# Tuning an antibody Fv against NblA

The target is the phycobilisome degradation protein NblA from Cyanobacteriota.

Target sequence: MTPTIMRQLWSVVEAAQAMTLLQLDDASLVQWLVKQTTTQALLDPKDTDFLSDYIQARLSLIRDIAYERQQS

Starting antibody, numbered sequentially along each chain: VH: QVQLVQSGAEVKKPGASVKVSCKASGYTSKHYIIHWVRQAPGQGLEWMGYISFQYGNTKYAQNFQDRVTMTRDTSISTAYMELSRLRSDDTAVYYCARPIIDPYGIITFKYWGQGTTVTVSS VL: DIVMSQSPSSLSASVGDRVTITCKSSQSLLSSDFDKNALAWYQQKPGKSPKLLIYWASKLESGVPDRFSGSGSGTDFTLTISSLQPEDFATYYCQQGLDGVTFGQGTKLEIK

Structure prediction before any mutation:
């Protein structure tokens, strides 16, 4: 997975509303983030699979980022 | 509301040790990392190191590597910094601080304790 | 170690003035993987803990007045106060957070 894809994912996370990130279950959140990230970049199917696995491993972090954003 | 509350002021003699506590409240994220920063009178800020609250692993600034120990007690949400073999130039205010949570590995301190004054004098 | 140099060490200015403070790092603070500068600015008033103003070089912390702004990338960074207020009397620090943590030596801002 390339630095460009990682930057696009985290840009999507930064731009998303906190409630969107917090309301979705694990599978829906992964799917939503993959879709948003790949819509902003042309990715081949192998990169999409790596992106999905990468997000799945980091769901706790993503929710913590969203939750802290709400607390400010 | 995230809040960091530190233990009270300490007066120590050279050669002694001091242990400062930092109790965290208001946010229960497992990505809790507590840093320690000190400031000598009239001087700037000096980073000492951190402890990961979840895993207990530490990183110390080179200048403190052989004199500092950082620990935590997860049951009471408290981190500790112990500085040994104190010298008069260790007189400072000692702050605990917690960074923002981000995926970039960039350290930026959003939350600070009130500071603990440690005076080392003969 | 990444060395941080602030300029000036102190300055005096009047209410309403535009003030700039610069910070230079000995190495680039740009995280190439994430395109983020690992640079923060803090305000500290006497007897108080530091307060975060700006992070990632240019992002304003919540609750900080918009007269504060940050700019720069790589090794050269600037904090700007567009219209100085009486409550802005303080010492300002830059800080790198890319490899360990290093603070600049501070800039004392005095209001005339």
């Amino acid at each position: 997975m390339t630095p460009t894809i990682m930057r696009q994912l985290w840009s999507v996370v930064e731009a998303a509303q906190a409630m969107t990130l917090l309301q979705l279950d694990d599978a829906s959140l992964v799917q939503w983030l993959v879709k948003q990230t790949t819509t902003q970049a042309l990715l081949d199917p192998k990169d999409t699979d790596f992106l999905s696995d990468y997000i799945q491993a980091r769901l706790s972090l993503i929710r913590d980022i969203a939750y802290e954003r709400q607390q400010s | 509301q995230v809040q960091l509350v530190q233990s009270g002021a300490e007066v120590k003699k050279p050669g002694a040790s001091v242990k400062v506590s930092c109790k965290a409240s208001g946010y229960t994220s497992k990505h809790y990392i507590i840093h320690w920063v000190r400031q000598a009178p009239g001087q700037g800020l000096e980073w000492m190191g951190y402890i990961s609250f979840q895993y207990g692993n530490t990183k110390y600034a080179q200048n403190f590597q052989d004199r500092v120990t950082m620990t935590r007690d997860t049951s009471i949400s408290t981190a500790y910094m112990e500085l040994s073999r104190l010298r008069s130039d260790d007189t400072a205010v000692y702050y605990c601080a917690r960074p923002i949570i981000d995926p970039y590995g960039i350290i930026t301190f959003k939350y600070w304790g009130q500071g603990t004054t440690v005076t080392v004098s003969s | 170690d990444i060395v941080m140099s602030q300029s000036p060490s102190s300055l005096s200015a009047s209410v309403g003035d535009r003030v700039t403070i610069t910070c230079k790092s000995s190495q680039s603070l740009l995280s190439s993987d994430f395109d983020k500068n690992a640079l923060a600015w803090y305000q500290q008033k006497p007897g108080k803990s530091p307060k975060l103003l700006i992070y990632w070089a240019s992002k304003l912390e919540s609750g900080v007045p918009d007269r504060f702004s940050g700019s720069g990338s790589g090794t050269d960074f600037t904090l700007t106060i567009s219209s100085l207020q009486p409550e802005d009397f303080a010492t300002y620090y830059c800080q790198q957070g890319l490899d360990g943590v290093t603070f600049g030596q501070g800039t004392k801002l005095e209001i005339k």

Every structure and outcome here is a computer prediction, with nothing measured in a lab.

## Trial 1

Q: Heavy-chain H31, in CDR-H1, rests against target S60 and L61 and hydrogen-bonds to D64. Does H31->R improve predicted recognition of the target?

A: Yes, predicted recognition improves. Arginine keeps the L61 contact, hydrogen-bonds to S60 and forms a salt bridge with D64. Its full positive charge probably suits the aspartate better than a mostly neutral histidine does. This design becomes the parent sequence, the running best on which the next trial builds.

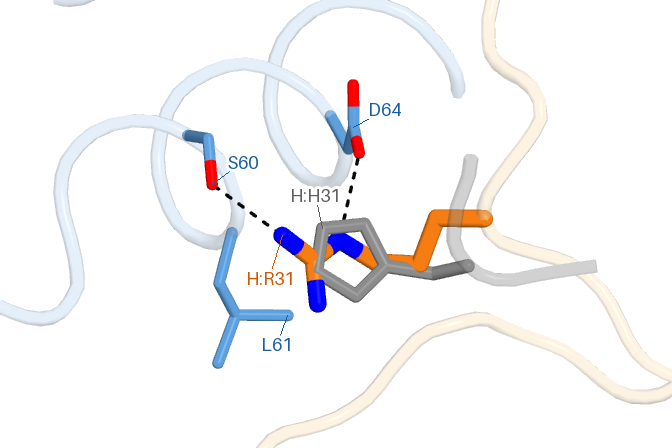
Heavy-chain H31->R, with the old side chain in gray, the new one in orange, and target S60, L61 and D64 in blue. These views use one predicted model apiece and draw its polar contacts as dashes; only those that persist from model to model count as bonds in the text.

## Trial 2

Q: Heavy-chain D102, in CDR-H3, makes no consistent target contact. What does D102->N do to the modelled strength of the complex?

A: It strengthens the modelled complex and joins the parent sequence. Asparagine only grazes target I65, and light-chain F34 loses contact with target M6, so the contacts do not explain the gain. Removing a negative charge near an acidic surface may help.

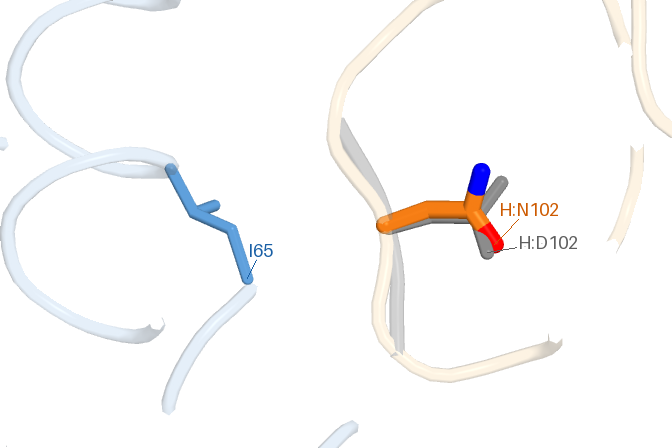
Heavy-chain D102->N beside target I65.

## Trial 3

Q: Heavy-chain R31 engages target S60, L61 and D64, while heavy-chain Y111, in CDR-H3, leans on target E68. What is the expected effect of R31->W/Y111->G on binding?

A: Binding is expected to fall sharply, so both are discarded. Tryptophan hydrogen-bonds to D64 but gives up the salt bridge and the S60 and L61 contacts, and glycine no longer reaches E68. New packing elsewhere apparently cannot compensate, though neither mutation can be blamed alone.

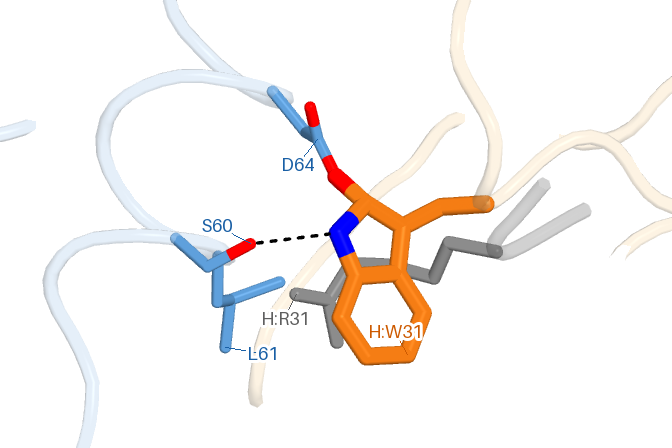
Heavy-chain R31->W with target S60, L61 and D64.

## Trial 4

Q: Heavy-chain R98, in CDR-H3, forms a salt bridge with target E68. Is R98->H predicted to be favourable or unfavourable for binding?

A: Unfavourable, by the prediction, so R98 stays. Histidine makes no lasting target contact, probably because it is too short and too weakly charged to pair with the glutamate.

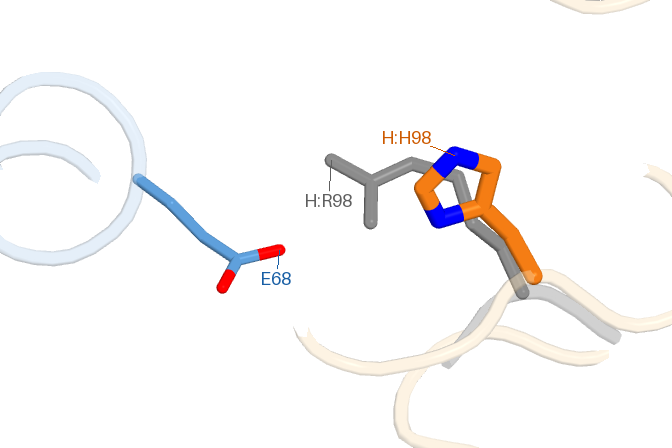
Heavy-chain R98->H beside target E68.

## Trial 5

Q: Heavy-chain T28, in CDR-H1, just brushes target Y67. Does T28->I improve predicted recognition?

A: Yes, the prediction improves, and I28 enters the parent sequence. Isoleucine itself has no stable hold on the target. However, heavy-chain Y27 gains a hydrogen bond to target D64 and packing against Y67, and heavy-chain V2 meets target Q71. The benefit may be indirect, through a shift in how the loop sits.

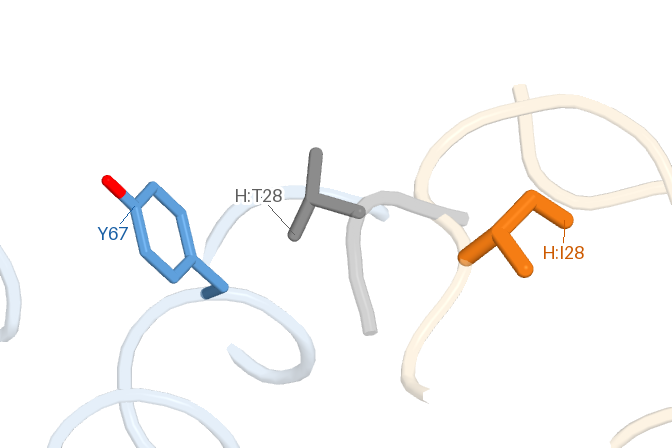
Heavy-chain T28->I beside target Y67.

## Trial 6

Q: Heavy-chain R31 still touches target S60 and L61 and pairs with D64. What does the reversion R31->H do to the modelled strength of the complex?

A: It weakens the modelled complex, so R31 stays. Histidine touches the same residues, but the S60 hydrogen bond goes and the D64 salt bridge becomes a hydrogen bond. Heavy-chain V2 and Y111 also lose their packing. This mirrors trial 1 and again suggests that charge matters here.

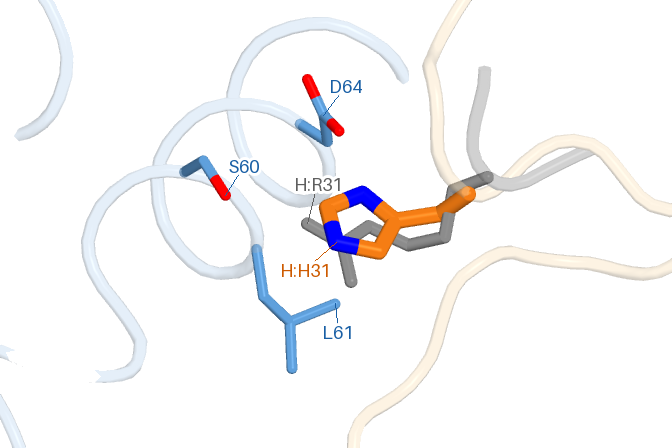
Heavy-chain R31->H with target S60, L61 and D64.

## Trial 7

Q: In heavy-chain CDR-H3, I101 lies against target D64 and E68, with a backbone hydrogen bond to E68. Heavy-chain Y104 rests on target W10 and hydrogen-bonds to E14. How is I101->L/Y104->F expected to affect binding?

A: It is expected to diminish binding greatly, and the pair is dropped. Leucine preserves isoleucine's contacts. Phenylalanine still meets W10 but lacks the hydroxyl that bonded to E14, and other contacts disappear, including light-chain W56 against E14. The missing hydroxyl is a plausible cause, although leucine's different shape could contribute.

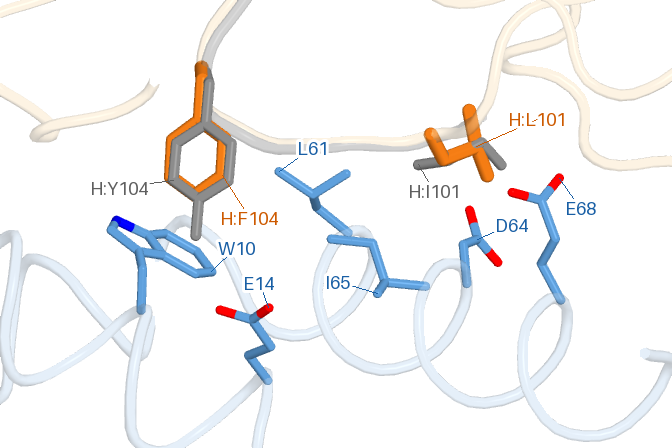
Heavy-chain I101->L/Y104->F with target residues including W10, E14, D64 and E68.

## Trial 8

Q: Light-chain D33, in CDR-L1, makes a backbone hydrogen bond to target R7, while light-chain L98, in CDR-L3, has no regular target contact. Is D33->T/L98->G favourable or unfavourable for predicted binding?

A: It is predicted to be favourable, and both mutations join the parent sequence. Threonine keeps the backbone bond, glycine adds no contact, and heavy-chain V2 loses its packing with target Q71. These contacts do not explain the improvement, and either mutation could be responsible.

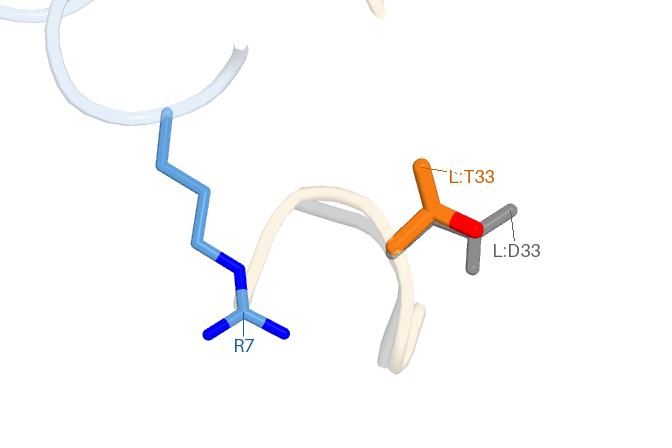
Light-chain D33->T beside target R7.

## Trial 9

Q: Heavy-chain R31 holds target S60, L61 and D64, and light-chain T33 has a backbone bond to target R7. Does heavy-chain R31->Y/light-chain T33->D improve predicted recognition?

A: No, predicted recognition is much worse, and the parent sequence stands. Tyrosine sits against S60 and L61 and hydrogen-bonds to the L61 backbone, but loses D64. Aspartate keeps the R7 bond. The lost salt bridge fits the other results at heavy-chain position 31, though this trial cannot separate the two mutations.

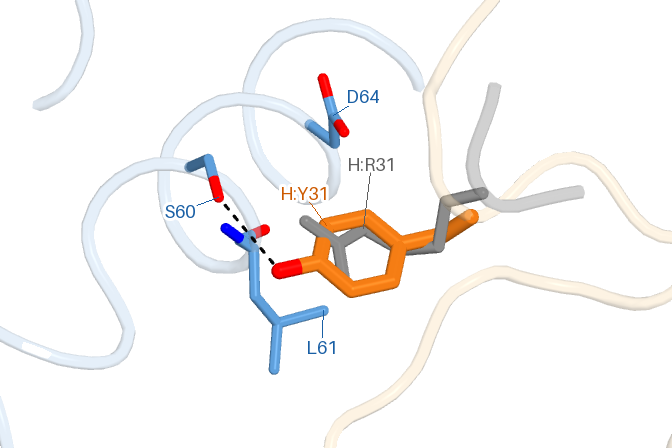
Heavy-chain R31->Y with target S60, L61 and D64.

## Trial 10

Q: Light-chain W56, in CDR-L2, lies against target E14. What does W56->I do to the computed strength of the complex?

A: It weakens the computed complex, so W56 stays. Isoleucine loses the contact, and E14 also loses its hydrogen bond with heavy-chain Y104 and its salt bridge with light-chain K36, pairing with light-chain K59 instead. The broad tryptophan ring may help hold E14 among its original partners.

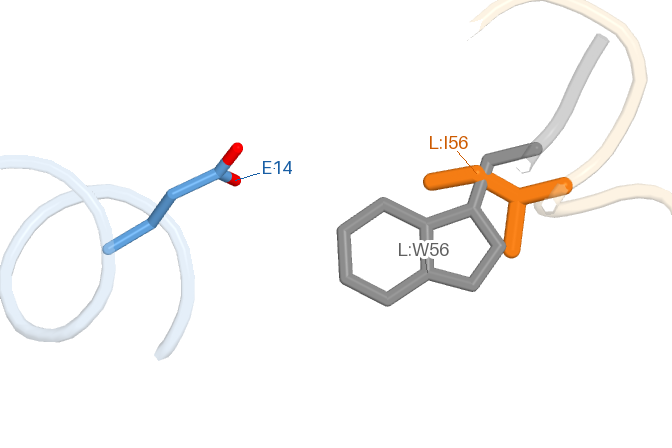
Light-chain W56->I beside target E14.

## Trial 11

Q: Heavy-chain P99, in CDR-H3, skims target E68, and light-chain T33 makes its backbone bond to target R7. What effect on binding should we expect from heavy-chain P99->S/light-chain T33->V?

A: Binding is expected to diminish, and neither is kept. Both positions retain their contacts, leaving no clear explanation. Losing proline's rigidity or threonine's hydroxyl might matter.

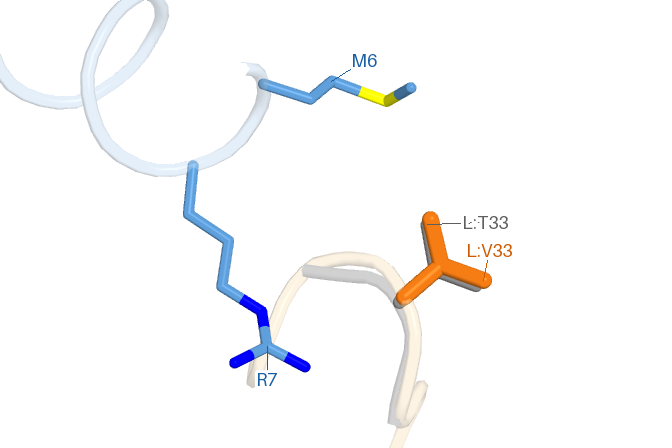
Light-chain T33->V with target M6 and R7.

## Trial 12

Q: Heavy-chain R98 pairs its charge with target E68. Is R98->Y predicted to be favourable or unfavourable for binding?

A: The prediction is unfavourable, so arginine remains. Tyrosine makes only glancing contact with E68. As with histidine, a ring seems a poor substitute for a long, positively charged side chain.

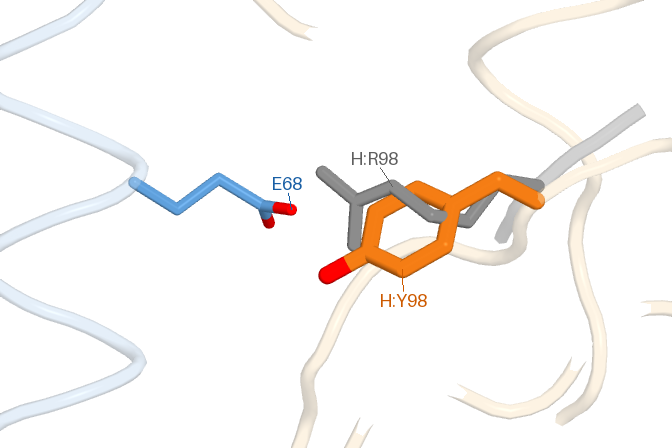
Heavy-chain R98->Y beside target E68.

## Trial 13

Q: Heavy-chain Y27, in CDR-H1, hydrogen-bonds to target D64 and nestles against Y67 and Q71. Does Y27->W improve predicted recognition?

A: No, predicted recognition is about the same, and Y27 stays. Tryptophan gives up the hydrogen bond and lies across D64, Y67 and E68. Its larger surface may offset the lost bond.

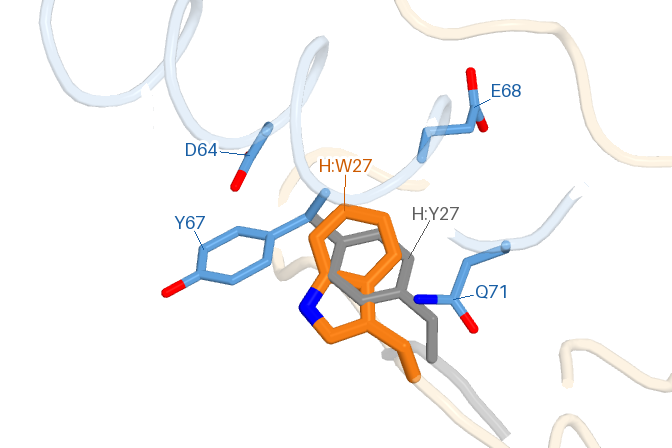
Heavy-chain Y27->W with target D64, Y67, E68 and Q71.

## Trial 14

Q: Heavy-chain Y111 now touches target E68 only lightly. What does Y111->F do to the modelled strength of the complex?

A: Nothing notable in the prediction, so the parent sequence is unchanged. Phenylalanine settles against E68, while heavy-chain V2 and Y27 gain packing with target Q71 and D64, respectively. The hydroxyl appears dispensable here, and extra contacts need not mean a better design.

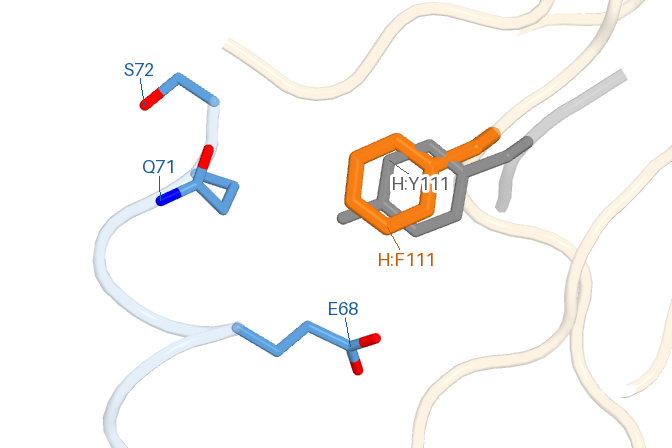
Heavy-chain Y111->F with target E68, Q71 and S72.

## Trial 15

Q: Heavy-chain Y104 sets its ring against target W10 and hydrogen-bonds to E14. What is the expected effect of Y104->L on binding?

A: Binding is expected to drop steeply, so Y104 stays. Leucine keeps neither contact, and light-chain F34 also comes away from W10. A new salt bridge between light-chain K59 and target E14 does not rescue the design. Together with trial 7, this suggests that the site favors a ring bearing a hydrogen-bond donor.

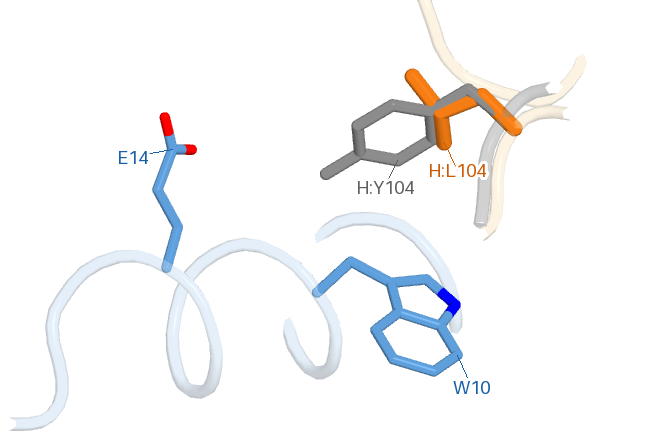
Heavy-chain Y104->L with target W10 and E14.

## What NblA wants from a binder

The best design comes from trial 8 and carries heavy-chain T28->I/H31->R/D102->N and light-chain D33->T/L98->G. It is predicted to be far better than the start, with a confidently modelled interface.

Final sequence: VH: QVQLVQSGAEVKKPGASVKVSCKASGYISKRYIIHWVRQAPGQGLEWMGYISFQYGNTKYAQNFQDRVTMTRDTSISTAYMELSRLRSDDTAVYYCARPIINPYGIITFKYWGQGTTVTVSS VL: DIVMSQSPSSLSASVGDRVTITCKSSQSLLSSTFDKNALAWYQQKPGKSPKLLIYWASKLESGVPDRFSGSGSGTDFTLTISSLQPEDFATYYCQQGGDGVTFGQGTKLEIK

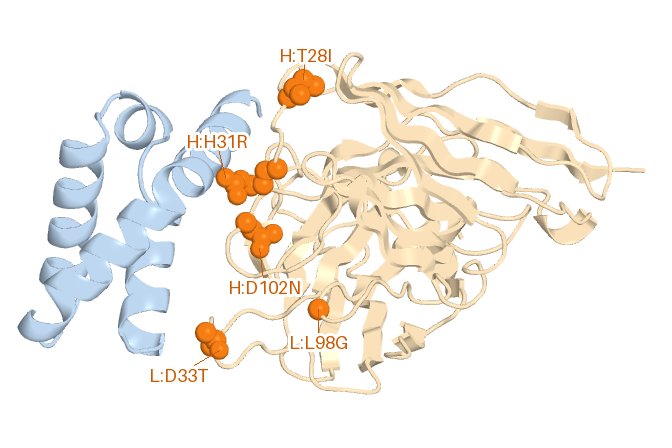
The final complex, with the target in pale blue, the antibody in pale orange and the mutated side chains as orange spheres.

The predictions favor positive charge facing the acidic residues on the target's helices: arginine at heavy-chain 31 for target D64, and at heavy-chain 98 for target E68. Heavy-chain S29 and I101 support this patch, as does an aromatic at heavy-chain 27, where tyrosine and tryptophan fare alike.

Around target W10 and E14, they favor tyrosine at heavy-chain 104 and tryptophan at light-chain 56. Heavy-chain P103 and light-chain F34 add packing against W10, light-chain K36 pairs with E14, and light-chain S32, T33 and D35 hold target R7.

The predictions also favor keeping heavy-chain I28 and N102 and the light-chain T33/G98 pair, although these add little direct contact. They argue against replacing either key arginine with a neutral ring, or swapping heavy-chain Y104 or light-chain W56 for a smaller aliphatic side chain.